A nanobody against BTB and MATH domain-containing protein 42

The starting design was a nanobody (VHH) lying across a largely helical surface of BTB and MATH domain-containing protein 42 from Ditylenchus destructor. All structures and outcomes here are predictions, and none was checked by experiment.

Target, possibly one domain of the protein: MLEYMYSGVVKNEVMEELAPNLLPLADKYIVISLKEMCEIFLASKLTTANVLEAAMFADRYSAAKLKKACINRFAIDGRAILQSREWEDLKIKDKDFANELLELMINDQPNFGDM

Starting design: QVKLEESGGGLVQAGGSLRLSCAASGRTDIINAMGWFRQTPGKERELVAAIIFLGSITHYADSVKGRFTISRDNAKSTVYLQMNSLKPEDTAVYYCAALDMGASRLYWGPGTQVTVSS

Predicted starting complex, target first:
Amino acid sequence: MLEYMYSGVVKNEVMEELAPNLLPLADKYIVISLKEMCEIFLASKLTTANVLEAAMFADRYSAAKLKKACINRFAIDGRAILQSREWEDLKIKDKDFANELLELMINDQPNFGDM
Amino acid sequence: QVKLEESGGGLVQAGGSLRLSCAASGRTDIINAMGWFRQTPGKERELVAAIIFLGSITHYADSVKGRFTISRDNAKSTVYLQMNSLKPEDTAVYYCAALDMGASRLYWGPGTQVTVSS
């Protein structure tokens, strides 16, 4: 049963035989698969221009894999992102989240000055 | 707390087209993605198409790529599935689904029958 649910497909026979107890469980596995799919697709489309919006989205909707991908992208493109209009807008709109992103970016990088 | 209503199903000849609509109501501000699943009797419900609201990113099952198009009307919290070049194997009950990623919850519509006759 679990292998079928990773593909986002639940065998109809199982649902029919156990429907009262399995429908919430089947929905739970479909949700996990769809959430992961959404995070993968969003992460694959990250750019310097959209990474802040994606990070706010990931934080708001508890998309941990996407949030990690955004922080990694931020670490790569940080100078350009910090100079962007989108960064200035975020600092005005949500200063606490902007500070959080800066802290996470620093903690996700090798120590400065080492090596 | 989210309700989905499908429309646009029906009977159509092979090679024809249908447009499905799914209107979301209630707490629609929590929905991050919507899409369509389909199911035939005795088989598993399969994902057909999805749209992720952030960036309007679309995804399609291989069996429908190039024939089906998912789109969204942001103003009305409505998604559409344009189904072209329909085949008899597209016959199924089509279900709209809406994903709340924050609560890890999926909402379903009641389903609409699509029948493609040869």

Numbering is sequential along each chain, not by an antibody scheme. The binder's Ile52, Leu54, Ile57 and His59, in CDR2, covered a mostly hydrophobic patch around target Phe41 and Leu42. In CDR1, Asn32 rested on target Phe57 and Tyr61. CDR3 set Met101 against target Lys35 and Cys38, and joined the framework in covering target Ile30 and Leu34. Each trial altered the best design so far, called the reference, and swaps were carried forward only where stated.

Trial 1. Leu54→Phe + Ser104→Asp changed a leucine lying on target Leu42, Glu53, Ala54 and Phe57, and a CDR3 serine grazing target Val31 and Lys35. Predicted binding was about the same. Phe54 kept the leucine's partners, and Asp104 formed a salt bridge with target Lys35, perhaps offset by the cost of desolvating the charges.

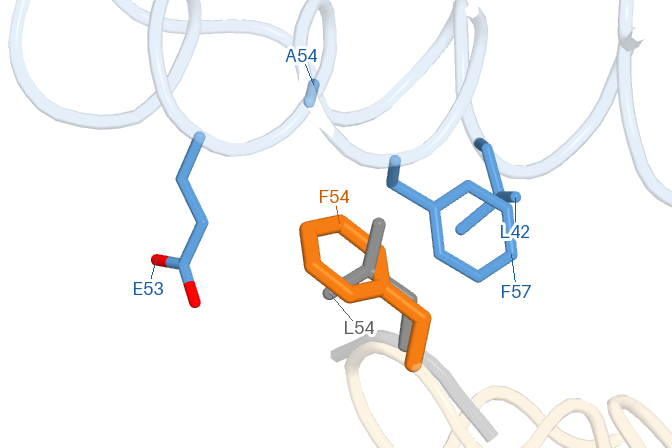
Leu54→Phe, with the old side chain gray, the new one orange, and target Leu42, Glu53, Ala54 and Phe57 blue. Dashes in these pictures mark polar contacts in a single prediction; the text goes by what most predictions agree on, which may be fewer bonds.

Trial 2. Ala33→Phe + Ala50→Leu enlarged CDR1 and CDR2 residues that just reached target Cys38 and Met37, respectively. The variant ranked higher and became the reference. Phe33 settled on target Leu34, Leu50 brushed target Leu34 and Met37, and the binder's Leu99 moved from target Leu34 to Val31. Better hydrophobic filling is plausible, though neither swap can be credited alone.

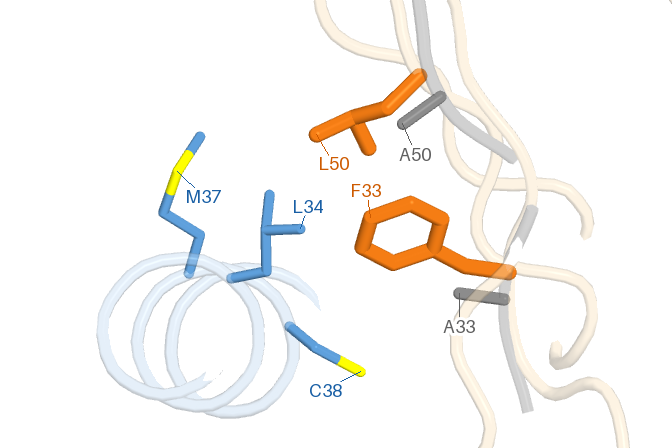
Ala33→Phe + Ala50→Leu beside target Leu34, Met37 and Cys38.

Trial 3. Ile52→Gly + Met101→Leu removed a side chain from target Cys38, Phe41 and Leu42, and reshaped one touching target Lys35, Cys38, Phe57 and Tyr61. Computed binding went down sharply. The binder could not be placed reliably; a cavity at position 52 is one possible cause.

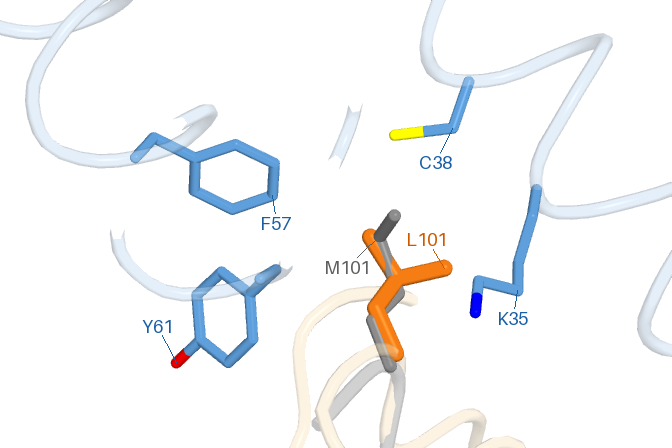
Met101→Leu laid onto the reference pose, with target Lys35, Cys38, Phe57 and Tyr61.

Trial 4. Ser104→Ala changed a serine that by now hydrogen-bonded to target Lys35. The design underperformed in silico. Alanine merely skimmed target Val31, suggesting that the serine's polar contact had been useful.

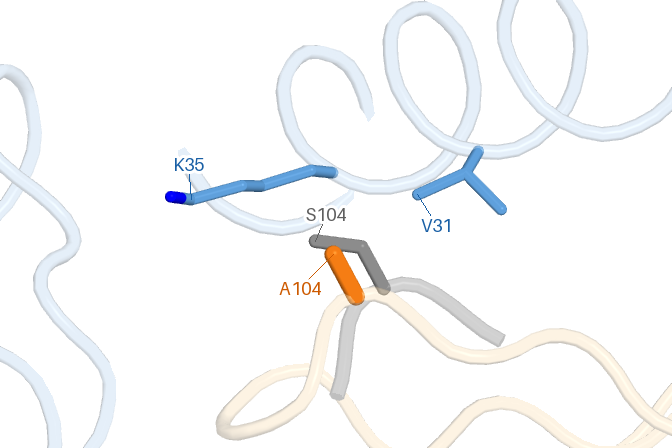
Ser104→Ala near target Val31 and Lys35.

Trial 5. Asn32→Val + Leu50→Tyr replaced an asparagine that lay on target Phe57 and hydrogen-bonded to target Tyr61, and a leucine lightly touching target Leu34 and Met37. By the model, this variant was far less likely to bind. No dependable pose emerged. Either the missing amide or crowding by tyrosine could have been responsible.

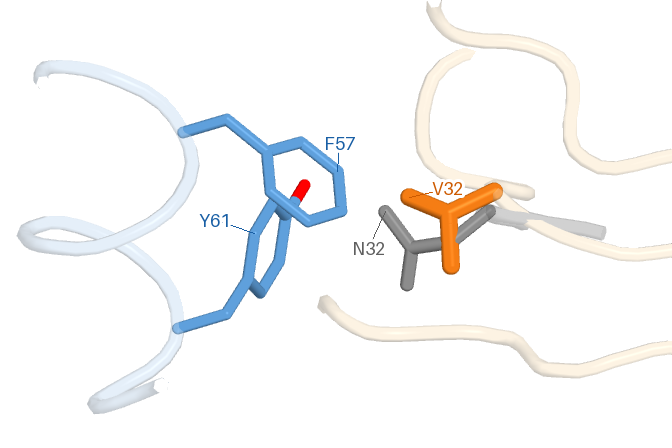
Asn32→Val laid onto the reference pose, with target Phe57 and Tyr61.

Trial 6. Ile52→Trp + Leu99→Asp enlarged the residue on target Cys38, Phe41 and Leu42, and charged the CDR3 position on target Val31. The pair ranked far lower. With the pose uncertain, excess bulk and a buried carboxylate were both possible explanations.

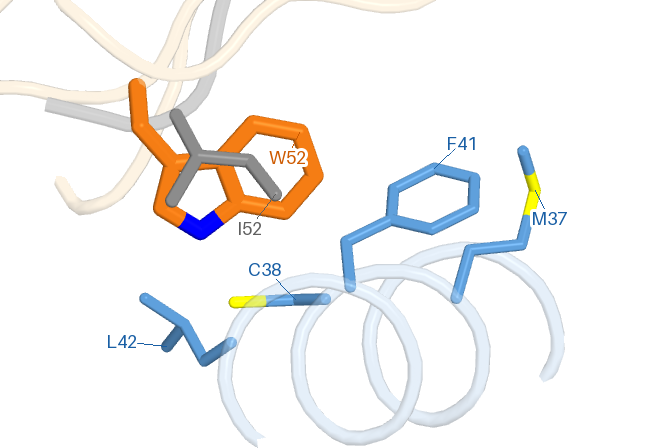
Ile52→Trp laid onto the reference pose, with target Met37, Cys38, Phe41 and Leu42.

Trial 7. Leu99→Ile moved the branch point of the side chain touching target Val31. Predicted binding was much weaker, and no reliable placement was found. Since size and hydrophobicity hardly changed, the position probably depended on leucine's shape.

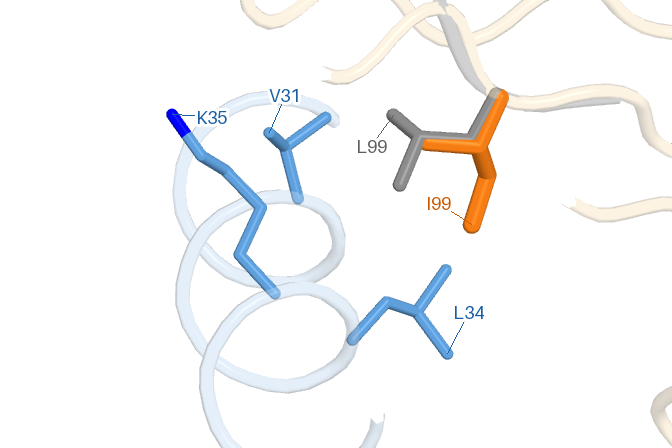
Leu99→Ile laid onto the reference pose, with target Val31, Leu34 and Lys35.

Trial 8. Gly55→Trp added a large ring at a CDR2 position with no consistent target contact. It outperformed the reference in silico and was kept. Trp55 lay against target Leu42, Lys45, Asn50, Glu53 and Ala54, and hydrogen-bonded to that glutamate. The gain likely came from burying additional surface.

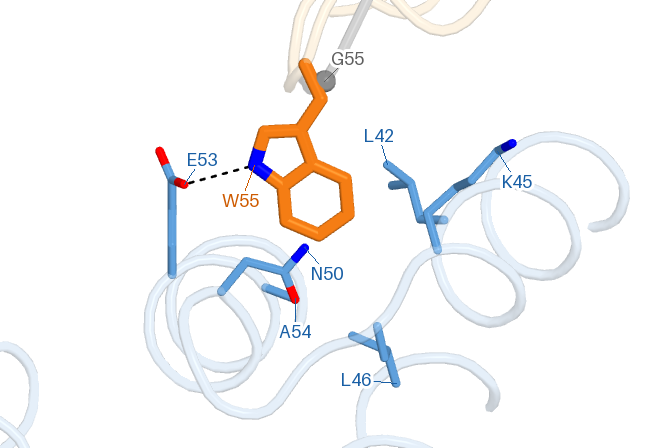
Gly55→Trp among target Leu42, Lys45, Leu46, Asn50, Glu53 and Ala54.

Trial 9. Ile30→Ser altered a CDR1 residue that had no lasting contact with the target. The ranking was essentially unchanged. Serine only grazed target Tyr61, consistent with a peripheral position.

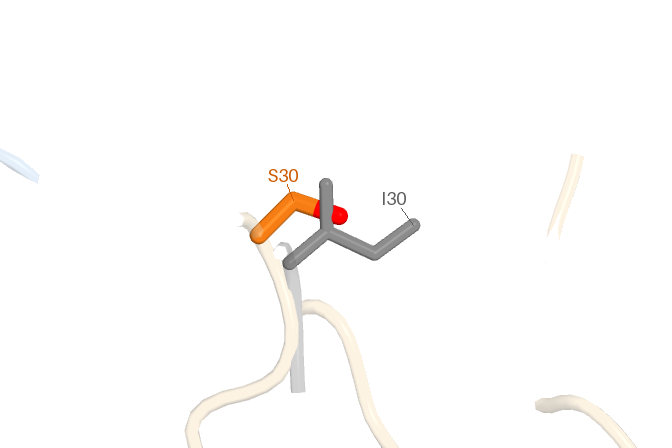
Ile30→Ser in the binder, with no target residue close enough to draw.

Trial 10. Trp55→Phe + Gly102→Ala shrank the ring spanning target Leu42, Lys45, Asn50, Glu53 and Ala54, and added a methyl where CDR3 brushed target Tyr61. Computed binding held steady. Phe55 lost target Lys45 and the hydrogen bond to target Glu53, while Ala102 and Met101 both gained packing against target Tyr61. Ring packing may have sufficed, or losses and gains may have cancelled.

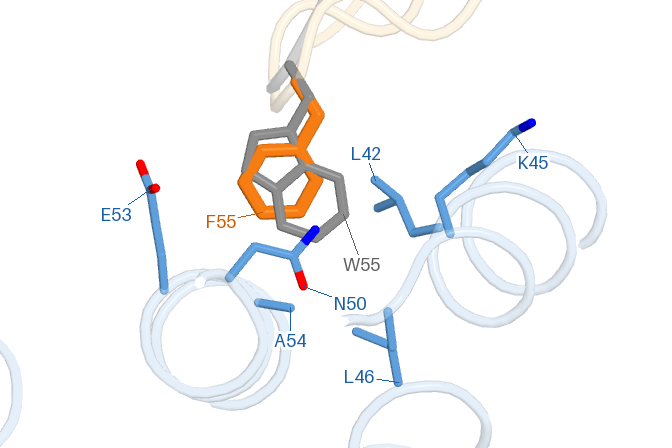
Trp55→Phe among target Leu42, Lys45, Leu46, Asn50, Glu53 and Ala54.

Trial 11. Phe33→Met exchanged the ring on target Leu34 for a flexible chain. Predicted binding was stronger, and this became the reference. Met33 reached both target Leu34 and Cys38, while Met101 traded target Phe57 for Tyr61 and Ala63. Methionine probably followed this surface more closely than a rigid ring could.

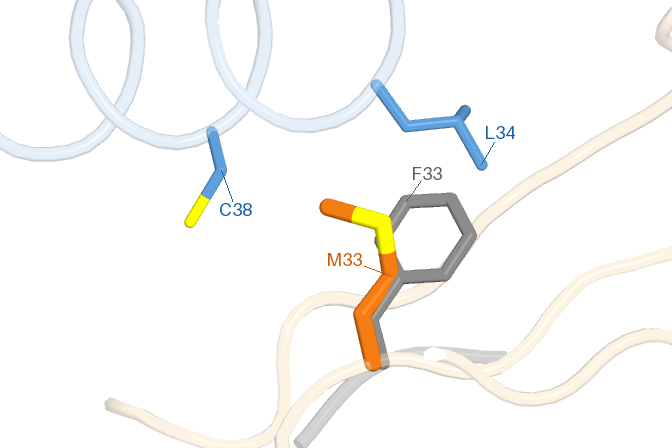
Phe33→Met beside target Leu34 and Cys38.

Trial 12. Ile31→Arg + Met101→Ile changed a CDR1 residue skimming target Tyr61, and the methionine on target Lys35, Cys38, Glu39, Tyr61 and Ala63. The variant ranked lower. Arg31 found no steady partner, and Ile101 gained target Phe57 but lost Glu39 and Ala63. Ser104 also lost its hydrogen bond to target Lys35, which may have contributed, though the swaps were not separated.

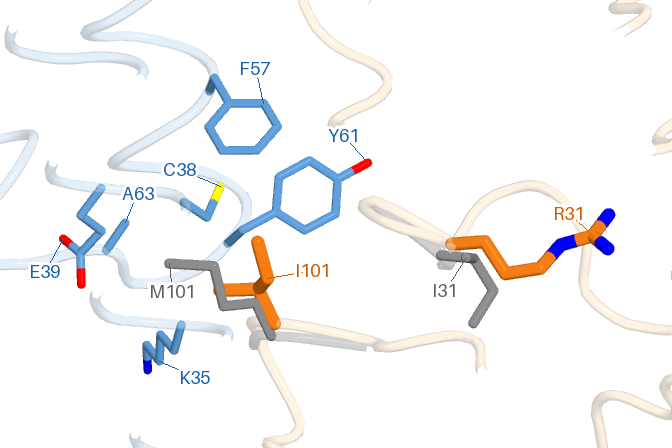
Ile31→Arg + Met101→Ile with target Lys35, Cys38, Glu39, Phe57, Tyr61 and Ala63.

Trial 13. Met101→Ser + Leu106→Ile shortened that same methionine and reshaped a CDR3 leucine on target Asp27, Ile30 and Val31. The model found binding about equally likely. Ser101 held only target Lys35, through packing and a backbone hydrogen bond, and Ile106 retained target Asp27 and Val31. Methionine's broad reach was apparently dispensable in this pairing.

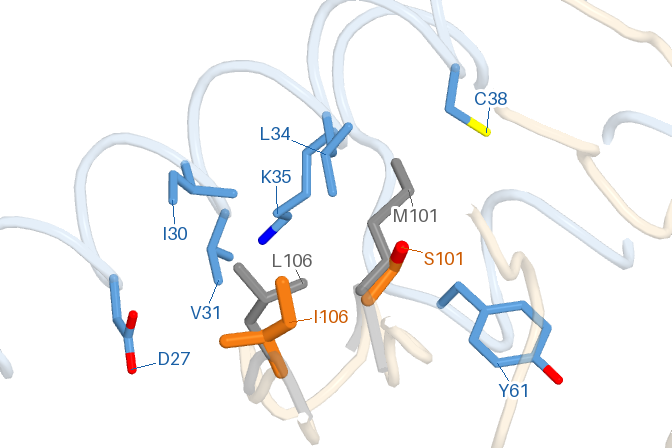
Met101→Ser + Leu106→Ile with target Asp27, Ile30, Val31, Leu34, Lys35, Cys38 and Tyr61.

Trial 14. Ile52→Trp, now alone, replaced the isoleucine on target Cys38, Phe41 and Leu42. Computed binding fell steeply. Trp52 touched target Leu34 and Cys38 but left Phe41 and Leu42, and the binder's Met33 lost target Cys38. The indole seemed too large for the space isoleucine had filled.

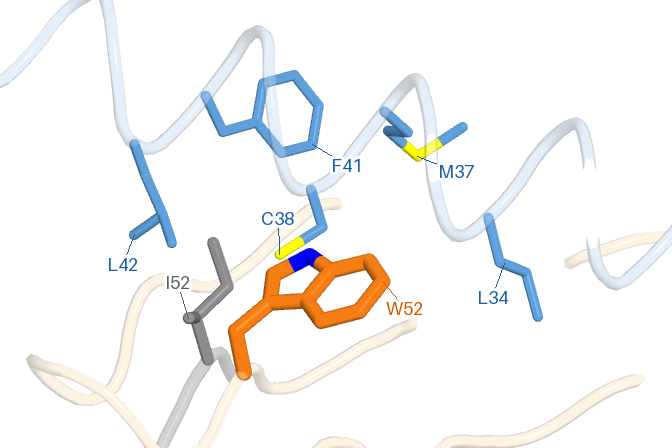
Ile52→Trp beside target Leu34, Met37, Cys38, Phe41 and Leu42.

Trial 15. Leu54→His + Ser104→Pro changed the leucine on target Leu42, Glu53 and Phe57, and the serine bonded to target Lys35. In silico, the pair underperformed. His54 kept the same neighbours, while Pro104 met target Val31 and Lys35 without the hydrogen bond. That loss echoed trial 4, although histidine's polarity or proline's rigidity could also have mattered.

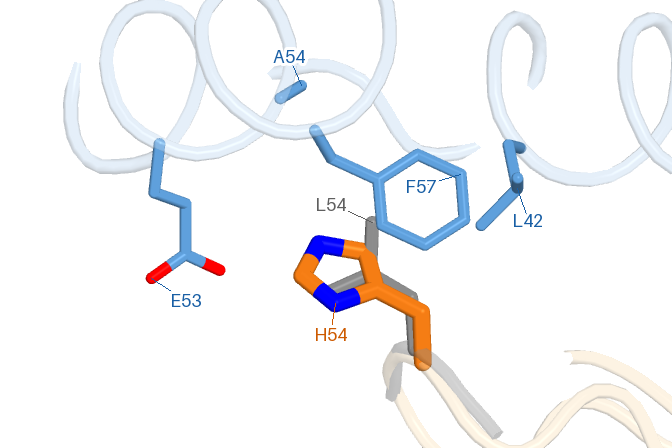
Leu54→His beside target Leu42, Glu53 and Phe57.

Trial 16. Trp55→Gly removed the ring that covered target Leu42, Lys45, Asn50 and Ala54 and bonded to target Glu53. Predicted binding weakened. Glycine made no lasting contact, supporting the inference that covering this patch helped.

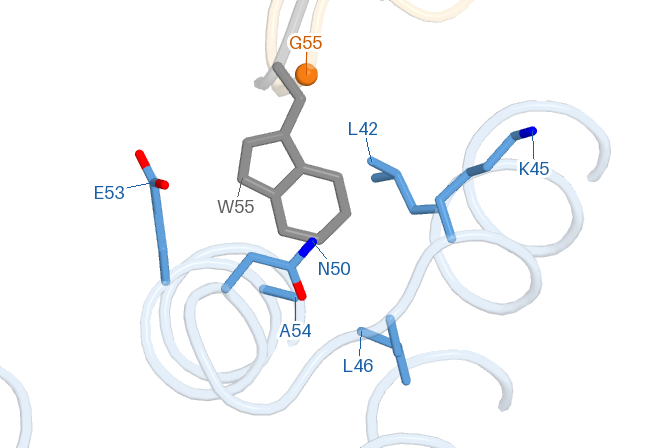
Trp55→Gly among target Leu42, Lys45, Leu46, Asn50, Glu53 and Ala54.

Trial 17. Leu106→His put a polar ring in place of the leucine on target Asp27, Ile30 and Val31. Binding became less likely, by the model. The pose shifted: His106 met target Leu34, and framework Phe37 and Leu47 lost target Ile30 and Met37, respectively. Histidine probably suited this mostly aliphatic patch poorly.

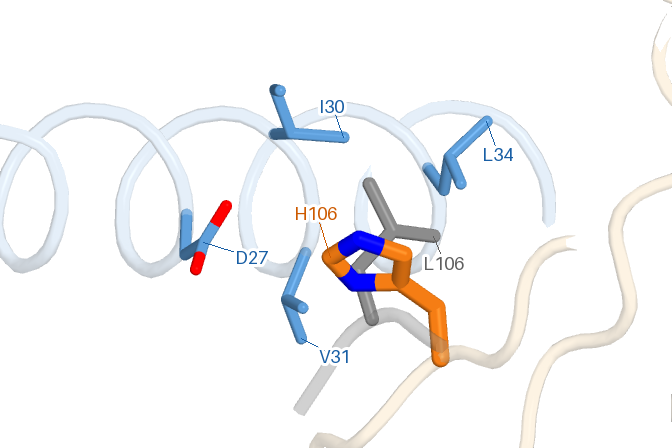
Leu106→His near target Asp27, Ile30, Val31 and Leu34.

The best design came from trial 11 and carried Ala33→Met + Ala50→Leu + Gly55→Trp. It ranked far higher than the start, and its interface was predicted with confidence.

Final design: QVKLEESGGGLVQAGGSLRLSCAASGRTDIINMMGWFRQTPGKERELVALIIFLWSITHYADSVKGRFTISRDNAKSTVYLQMNSLKPEDTAVYYCAALDMGASRLYWGPGTQVTVSS

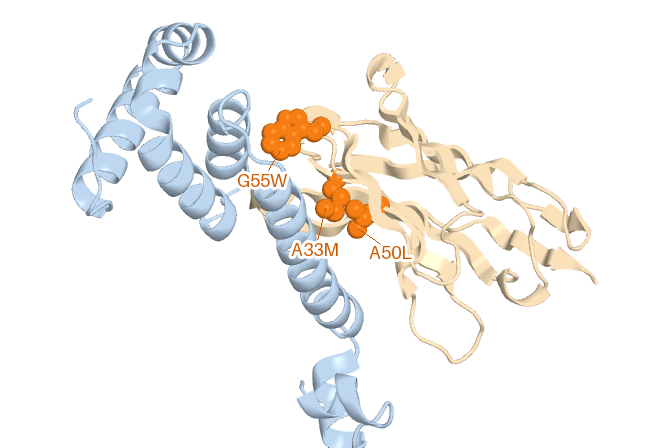
The final complex, with the target pale blue, the binder pale orange, and side chains that differ from the start as orange spheres.

The predictions favor a binder that covers target Leu34, Met37, Cys38, Phe41 and Leu42 with closely fitted hydrophobic side chains: Ile52 at the centre, flexible Met33 beside it, and Leu50, whose own contribution was never isolated. They also favor an aromatic ring at binder position 55 reaching target Asn50 and Ala54, Leu99 and an aliphatic residue at 106 against target Val31, and a polar partner at 104 for target Lys35. Binder positions 30 and 101 tolerated serine, the latter in a paired swap. The predictions argue against tryptophan at 52, isoleucine at 99, glycine at 55, alanine at 104 and histidine at 106. Glycine at 52, aspartate at 99, valine at 32 and tyrosine at 50 also warrant caution, though each was tested only alongside another swap.